Researcher: The target is a bacterial EF-hand domain-containing protein, possibly a single domain of it, and the binder is an 84-residue minibinder.

Target sequence: MLNATTRTVFDVITDFLATEPSPQEIIDFYMPDDLQARLDELLDKNGEGEITFSEREELQEFLNADQMFSMLKTKMKLKLKRSADESE

Starting binder: SPPVKKAKYLTGELLKLNERFDKIVENAGKGPTEEEIEEELKEINEEFGKLVSQVLEFAKKVPPKPVSQLVEEMLAKSNFYKNQ

Folding the sequences together gives this model.
């Protein structure tokens, strides 16, 4: 059972995408400070040998989110560049 | 040491993939076809997934410090986790 006091990276991403953001809003989107602080905490726990198996799974979610958004932002930048080229 | 050397290698490869994304956007419309761009994006995404998997497998098999340093460096240079 997930701890109800902590939202996941998945929750934040799906909430954001549900707002139907523009390509530029996607390019400008960055993880909120509370989740960045959680990531810092997980890295500290890992360095101290205190990280649990479920917390390593949580680290995987952060890494997967980085991969997804790197690709997504690139596709949005290409979309904007194509639109500019078509206006010529 | 081998574990530190592996960690530095993986970090370097992740950074190179981010640079390849930037180059795709820079070069769009200047030579590569749309099909070539799509194939390059697919290749980069597959390599990215493989490297993420290698980082996590590395974390299971080595002392936590080298893994923490790797992930910390990756995320400090990420396009997604910088607060702006």
């Amino acid at each position: 059972m997930l701890n109800a006091t902590t939202r996941t990276v998945f929750d934040v991403i799906t909430d954001f995408l549900a707002t139907e953001p523009s390509p530029q809003e996607i390019i400008d989107f960055y993880m909120p400070d509370d989740l960045q602080a959680r990531l810092d905490e997980l890295l500290d726990k890992n360095g101290e040998g205190e990280i649990t198996f479920s917390e390593r799974e949580e680290l995987q979610e952060f890494l997967n989110a980085d991969q997804m958004f790197s690709m997504l932002k690139t596709k949005m930048k290409l979309k904007l560049k194509r639109s500019a080229d078509e206006s010529e | 040491s081998p574990p530190v050397k592996k960690a530095k290698y993986l970090t370097g490869e992740l950074l190179k993939l981010n640079e390849r994304f930037d180059k795709i956007v820079e070069n769009a419309g200047k030579g590569p076809t749309e099909e070539e761009i799509e194939e390059e994006l697919k290749e980069i995404n597959e390599e990215f997934g493989k490297l993420v998997s290698q980082v996590l497998e590395f974390a299971k098999k080595v002392p936590p410090k080298p893994v923490s340093q790797l992930v910390e460096e990756m995320l400090a240079k990420s396009n997604f986790y910088k607060n702006q």

What is the site like?

Modeller: It is mostly helical, mixing exposed leucines and methionines with acidic patches, a lysine-rich stretch and an aromatic loop. The binder meets it with three helices, their connecting loops and a tail. All structures and binding effects here are computed, and none is measured. Each variant mutates the binder and is compared with the baseline, the best design so far.

Researcher: What does L14Y+F48M do?

Modeller: L14, in the binder's first helix, has no steady contact, while F48, in the second, rests on target Q67. Predicted binding is greatly improved, and both mutations enter the baseline. Y14 lies against target D66 and hydrogen-bonds to it, and M48 keeps the Q67 contact. Either the new bond or methionine's flexibility could help, but the pair doesn't separate them.

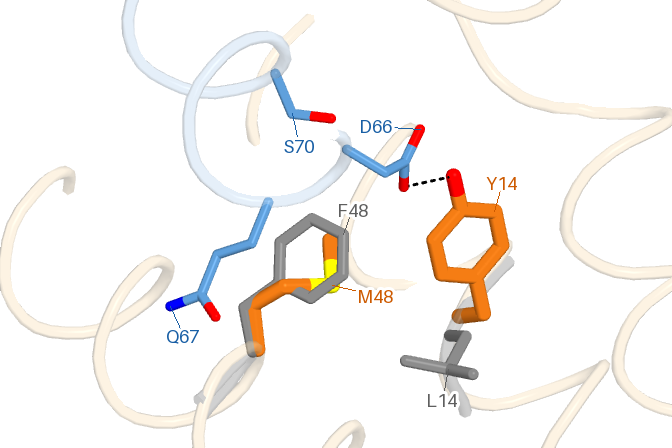
L14Y+F48M beside target D66, Q67 and S70, with old side chains gray, new ones orange and target residues blue. Throughout, dashed lines are the polar contacts of just the one model drawn; the text counts only contacts that most of the models share.

Researcher: And V25I+N45H?

Modeller: V25 touches target K77 and L78 and bonds through its backbone to K81; N45 hydrogen-bonds to target Q67 and touches M71. The variant ranks worse and is set aside. I25 adds target T74, but H45 retains only M71. The lost Q67 bonds may matter, as may a lost backbone bond from binder E26 to target K81.

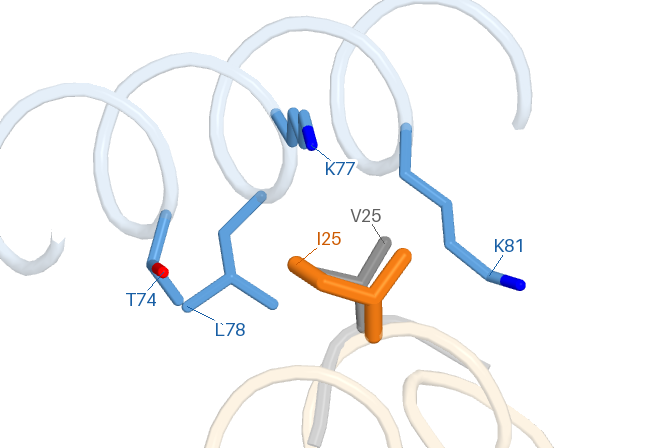
V25I with target T74, K77, L78 and K81.

Researcher: How does A59N fare?

Modeller: A59, in the second helix, only grazes target R56. Asparagine is predicted to weaken binding, so alanine stays. N59 hydrogen-bonds to R56, yet binder N45 loses its bonds to target Q67 and binder V52 leaves target L63. The new polar contact seems to shift the binder at the expense of the central interface.

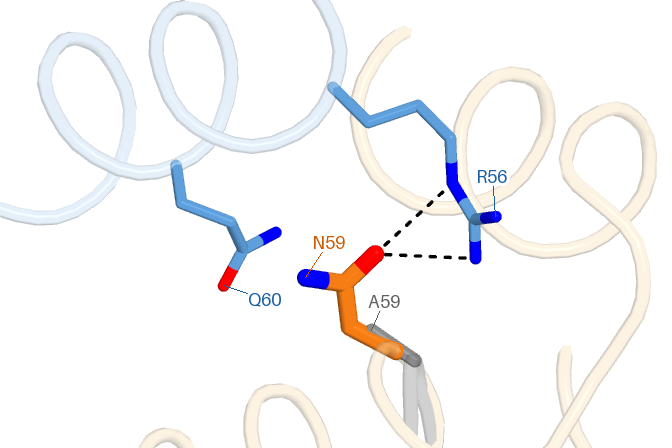
A59N near target R56 and Q60, with the old binder laid onto the new pose.

Researcher: What about P64T?

Modeller: P64 sits in the loop before the third helix, against target G47. This variant ranks far better and becomes the baseline. T64 itself hardly meets the target, but binder P63 now touches target N46, and binder K65 forms a salt bridge with target E48. Removing proline's backbone constraint probably lets its neighbours settle.

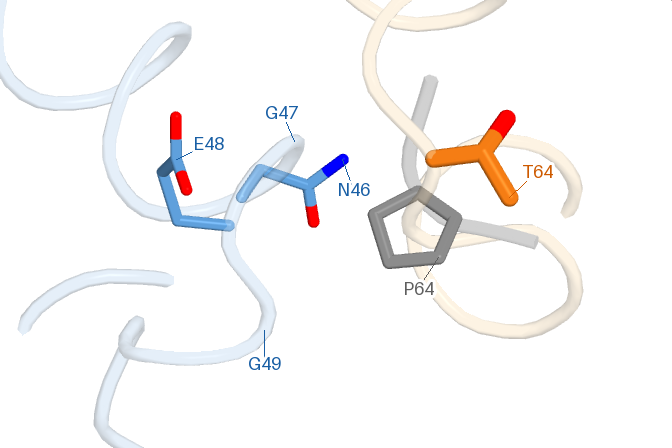
P64T with target N46, G47, E48 and G49.

Researcher: What happens with V52Y?

Modeller: V52, in the second helix, lies against target L63. Predicted binding is sharply reduced, so valine stays. Y52 reaches target D66 and Q67 as well, hydrogen-bonding to D66, but binder Y14 loses its packing on D66 and binder V55 leaves target L63. The large ring likely crowds a place suited to a compact side chain.

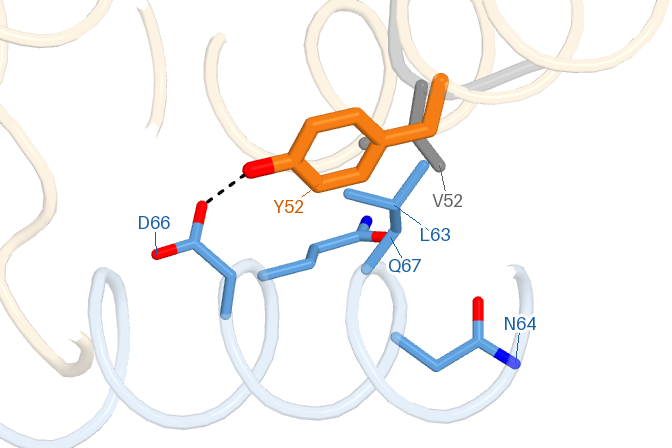
V52Y with target L63, N64, D66 and Q67.

Researcher: And Y14E?

Modeller: Y14 touches and hydrogen-bonds to target D66. Glutamate ranks far worse and is dropped. No reliable arrangement of the complex emerges, so there are no new contacts to describe. Repulsion between E14 and the acidic D66 is a plausible cause.

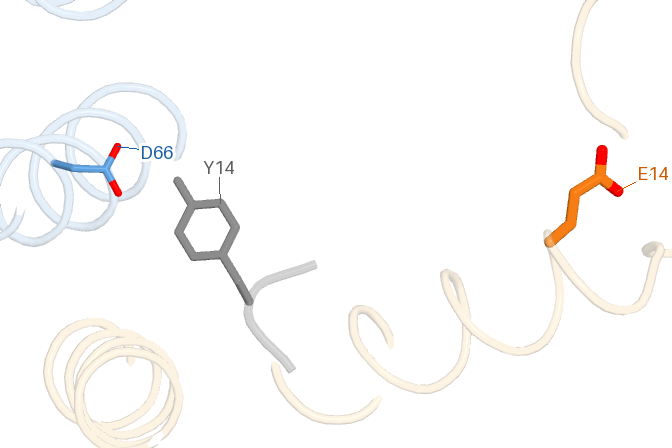
Y14E near target D66, with the variant laid onto the earlier design's pose.

Researcher: How about F21V+K42A?

Modeller: F21, in the first helix, spans target S70, M71 and T74, while K42 just brushes M71. The pair is predicted to destabilize the complex greatly, and the baseline stands. V21 reaches only T74, A42 has no steady partner, and binder Y14 loses target D66. Shrinking the phenylalanine is the likelier cause, though it isn't isolated.

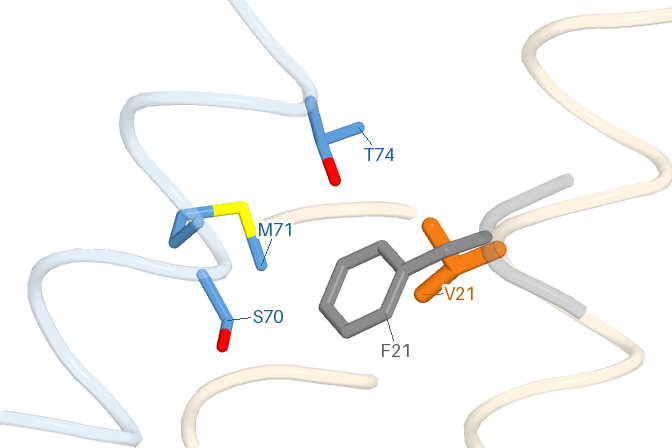
F21V with target S70, M71 and T74.

Researcher: What does L56I do?

Modeller: From the second helix, L56 contacts target L59, Q60 and L63. Predicted binding is much reduced, so leucine remains. I56 keeps only Q60, and binder V55 also loses target L63. Isoleucine is the same size but branches nearer the backbone, which suggests that this patch needs shape and reach as well as hydrophobicity.

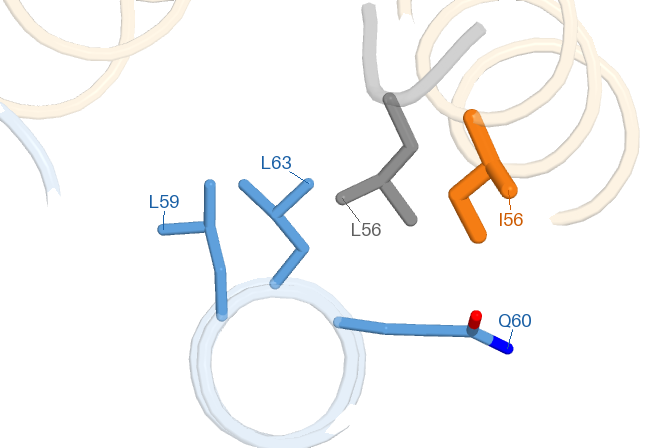
L56I with target L59, Q60 and L63.

Researcher: And A59L+E72R?

Modeller: A59 bonds through its backbone to target N46. E72, in the third helix, touches target L43 and sits near the similarly charged D40 and D44. The variant ranks better, and both mutations are carried forward. Binder L59 keeps the bond and adds packing on N46, while R72 keeps L43 and forms salt bridges with both aspartates. Turning repulsion into attraction is a likely reason, although the leucine may contribute.

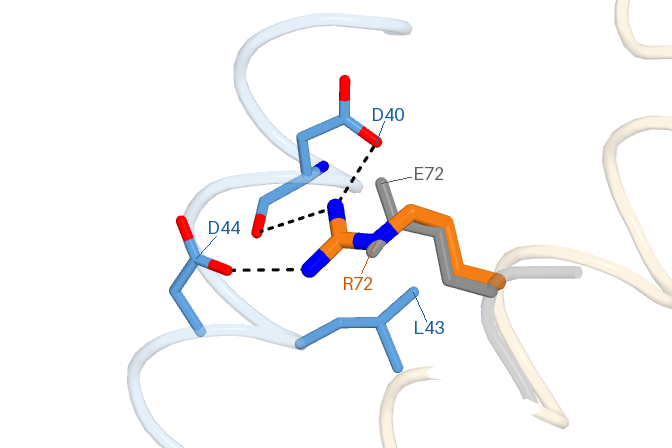
E72R with target D40, L43 and D44.

Researcher: What about E34D+L59Y?

Modeller: E34, in the second helix, forms a salt bridge with target R82, and binder L59 rests on target N46. This is predicted to weaken binding greatly, and neither mutation is kept. D34 preserves the bridge. Y59 touches target N46 and L59 but loses the backbone bond, and binder V52 and V55 both leave target L63. The bulky ring may lever the helix away.

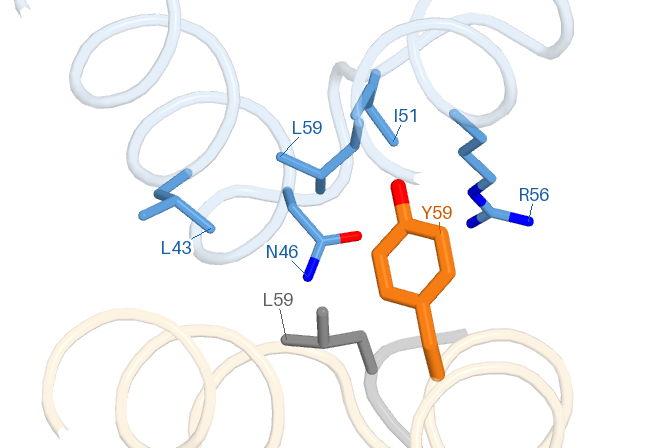
Binder L59Y with target L43, N46, I51, R56 and L59.

Researcher: How does N79Q fare?

Modeller: N79, in the tail, makes backbone bonds to target D66 and K73, and both touches and hydrogen-bonds to S70. Predicted binding is about unchanged, so the baseline stays. Q79 keeps everything except the S70 hydrogen bond, which therefore appears dispensable.

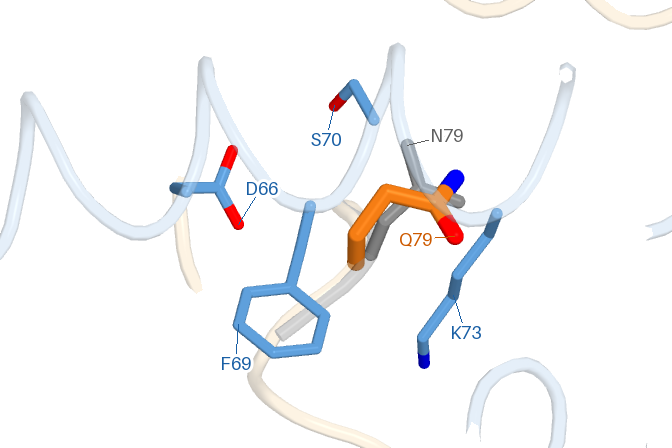
N79Q with target D66, F69, S70 and K73.

Researcher: And N45F?

Modeller: N45 bonds to target Q67 through both side chain and backbone, and touches M71. The variant ranks about level and isn't adopted. F45 keeps the backbone bond and lies against both residues, so packing may compensate for the side-chain bond. The earlier histidine kept neither bond and added no such packing.

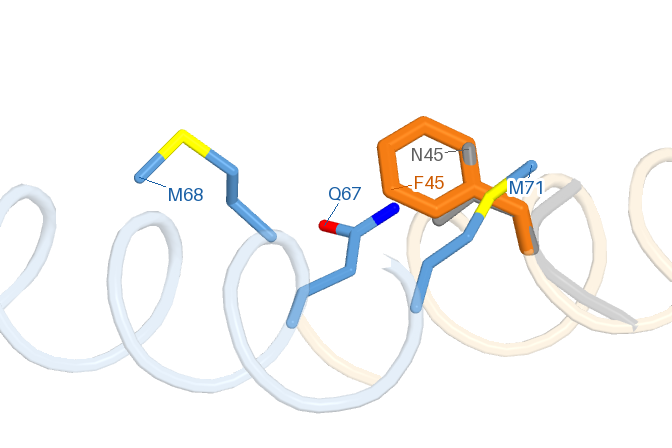
N45F with target Q67, M68 and M71.

Researcher: What happens with F21Y+V25L?

Modeller: F21 covers target S70, M71 and T74, and V25 meets target K77, L78 and K81. Predicted binding hardly moves, leaving the baseline in place. Y21 covers the same three residues. L25 adds T74, though the backbone bonds from binder positions 25, 26 and 28 to target K81 disappear. Gains and losses may balance.

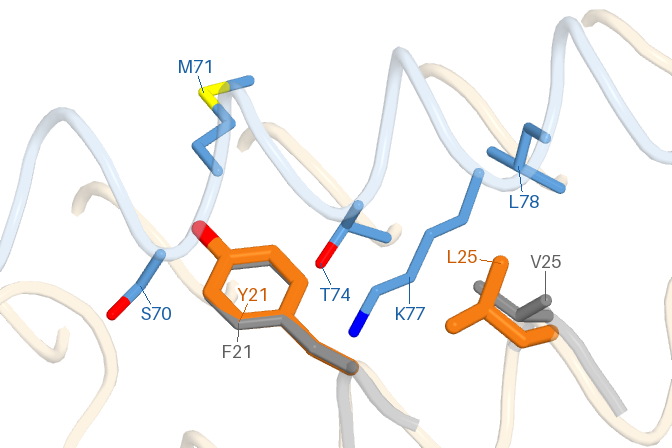
F21Y+V25L with target S70, M71, T74, K77 and L78.

Researcher: How about L56G+P63T?

Modeller: L56 lies on target L59, Q60 and L63, and the loop residue P63 on target N46. The pair ranks worse and is discarded. T63 still meets N46, whereas G56 scarcely reaches the target. Glycine removes the side chain and tends to loosen helices, a reading consistent with L56I, but P63T could share the blame.

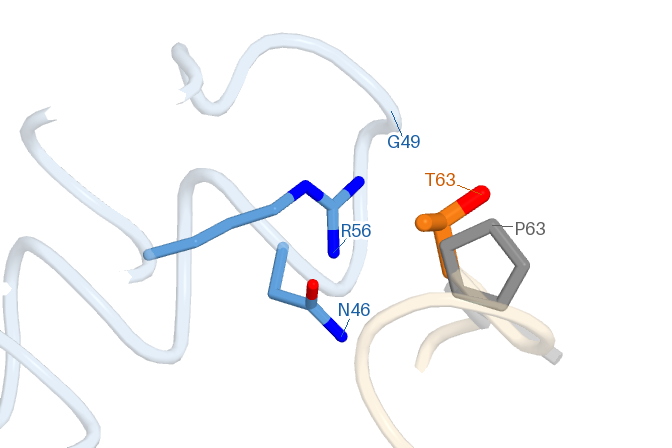
P63T with target N46, G49 and R56.

Researcher: What does Y14L+F80L do?

Modeller: Y14 hydrogen-bonds to target D66 and the Q67 backbone. F80, in the tail, nestles among target I13, F29, Y30, M31, A65, D66 and F69. Predicted binding is essentially unchanged, and the baseline holds. L14 has no steady contact, while L80 loses I13 and Y30 but keeps the rest, including backbone bonds to M31 and D66. So Y14's bonds seem unnecessary here, a caution against crediting tyrosine alone for the gain from L14Y+F48M.

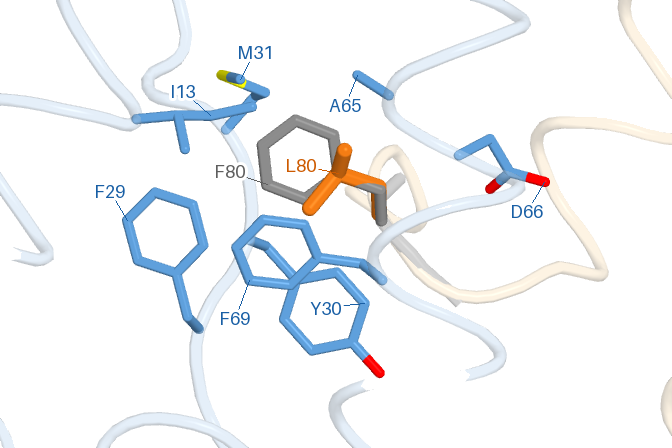
F80L with target I13, F29, Y30, M31, A65, D66 and F69.

Researcher: And F21M+K60S?

Modeller: F21 rests on target S70, M71 and T74, and K60, in the second helix, on target R56. The variant ranks about the same and isn't carried forward. Both replacements keep those partners. Position 21 apparently needs enough length to span its patch, which valine lacks, but no aromatic ring.

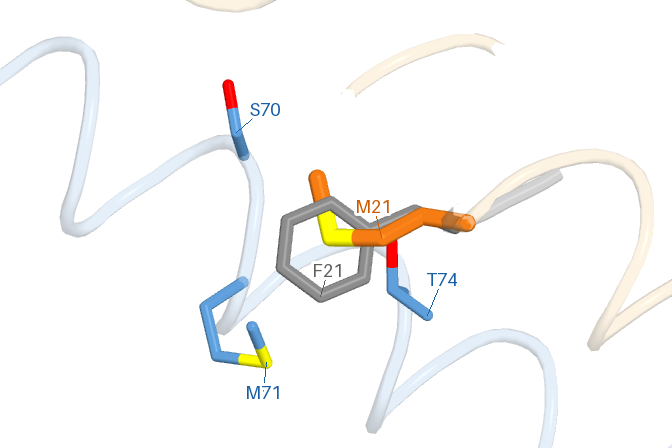
F21M with target S70, M71 and T74.

Researcher: What about N27W+F80W?

Modeller: N27, in the first helix, skims target K81, and F80 fills the hydrophobic pocket around target F29, M31 and F69. The complex is predicted to be about as stable, so the baseline remains. W27 finds no steady partner. W80 gains target V9 and loses packing on D66 while keeping both backbone bonds. The pocket seems to accept several sizes of hydrophobic side chain.

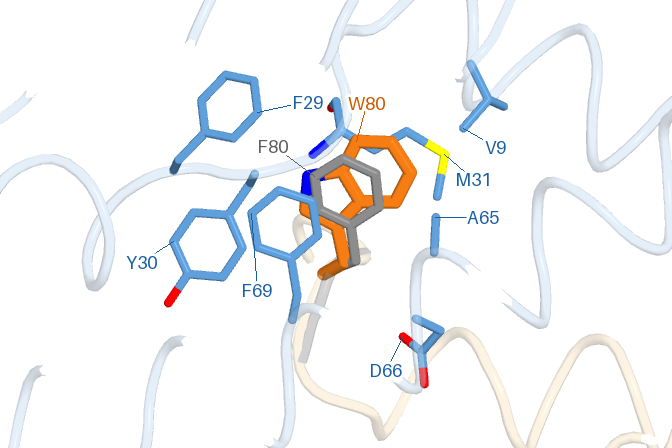
F80W with target V9, F29, Y30, M31, A65, D66 and F69.

Researcher: How does K65H+Y81Q fare?

Modeller: K65, in the third helix, touches target G47 and pairs with E48; Y81, in the tail, lies on target M31, Q36 and L39. There is no clear change in predicted binding, and neither is kept. H65 contacts target D44, G47 and E48 without the salt bridge, and Q81 makes only glancing contact. A new bridge from binder D22 to target K77 may compensate, but the contacts don't fully explain the tolerance.

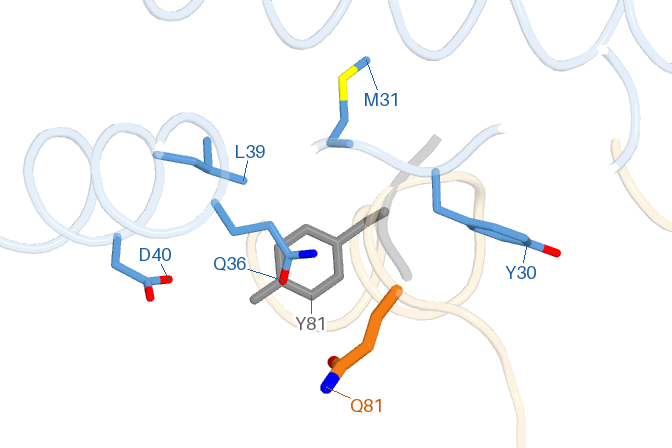
Y81Q with target Y30, M31, Q36, L39 and D40.

Researcher: And P63K?

Modeller: P63 rests against target N46. Lysine is predicted to destabilize the complex, so proline stays. K63 keeps N46 and adds target G49, but brings a positive charge near target R56, and the bridge from binder K65 to target E48 is lost. Repulsion probably unsettles the loop.

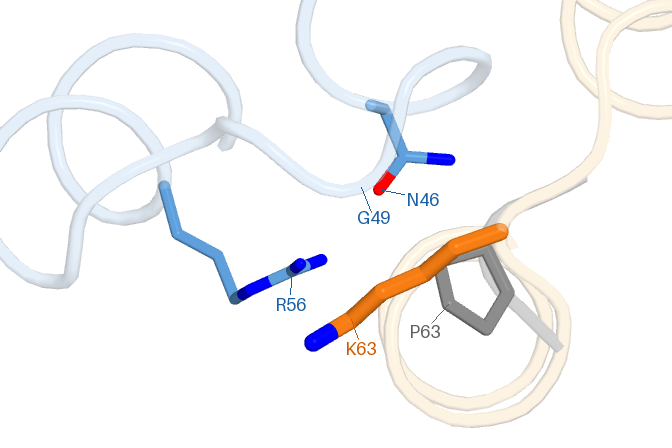
P63K with target N46, G49 and R56.

Researcher: Which design is best overall?

Modeller: The one carrying L14Y+F48M+A59L+P64T+E72R. It ranks far better than the start, and its interface is predicted with confidence.

Final binder: SPPVKKAKYLTGEYLKLNERFDKIVENAGKGPTEEEIEEELKEINEEMGKLVSQVLEFLKKVPTKPVSQLVREMLAKSNFYKNQ

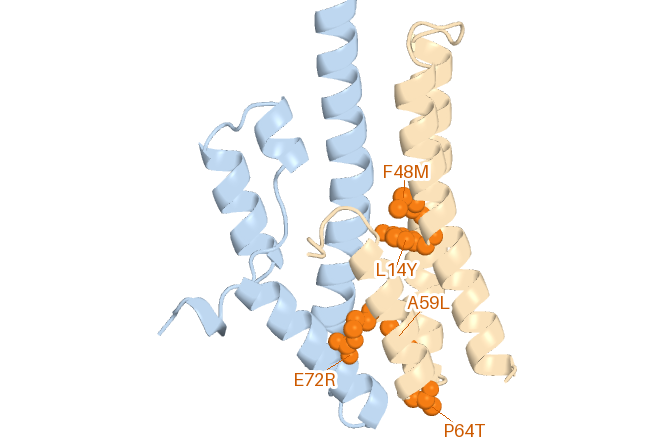
The final complex, with the target pale blue, the binder pale orange and side chains that differ from the start as orange spheres.

Researcher: What does this target want from a binder?

Modeller: The predictions favor a closely fitted hydrophobic centre, with compact valine at binder position 52 and leucine at 56 over target L63. They also favor a long, largely nonpolar side chain at 21 across target S70, M71 and T74. Binder position 80 fills the pocket by target F29 and F69, where leucine and tryptophan appear tolerated alongside phenylalanine.

Around that centre, they favor threonine over proline at binder position 64, arginine at 72 facing target D40 and D44 together with leucine at 59, and tyrosine at 14 together with methionine at 48. Credit within those pairs remains unresolved. Binder positions 45 and 79 allow some latitude.

The predictions argue against like charges, namely an acid at binder position 14 near target D66 or lysine at 63 near target R56. They also disfavor tyrosine at binder position 52, isoleucine at 56 and asparagine at 59, and, from paired mutations only, a bulky ring at 59 or a shortened side chain at 21 or 56. An added contact seems worthwhile only when the central packing survives it.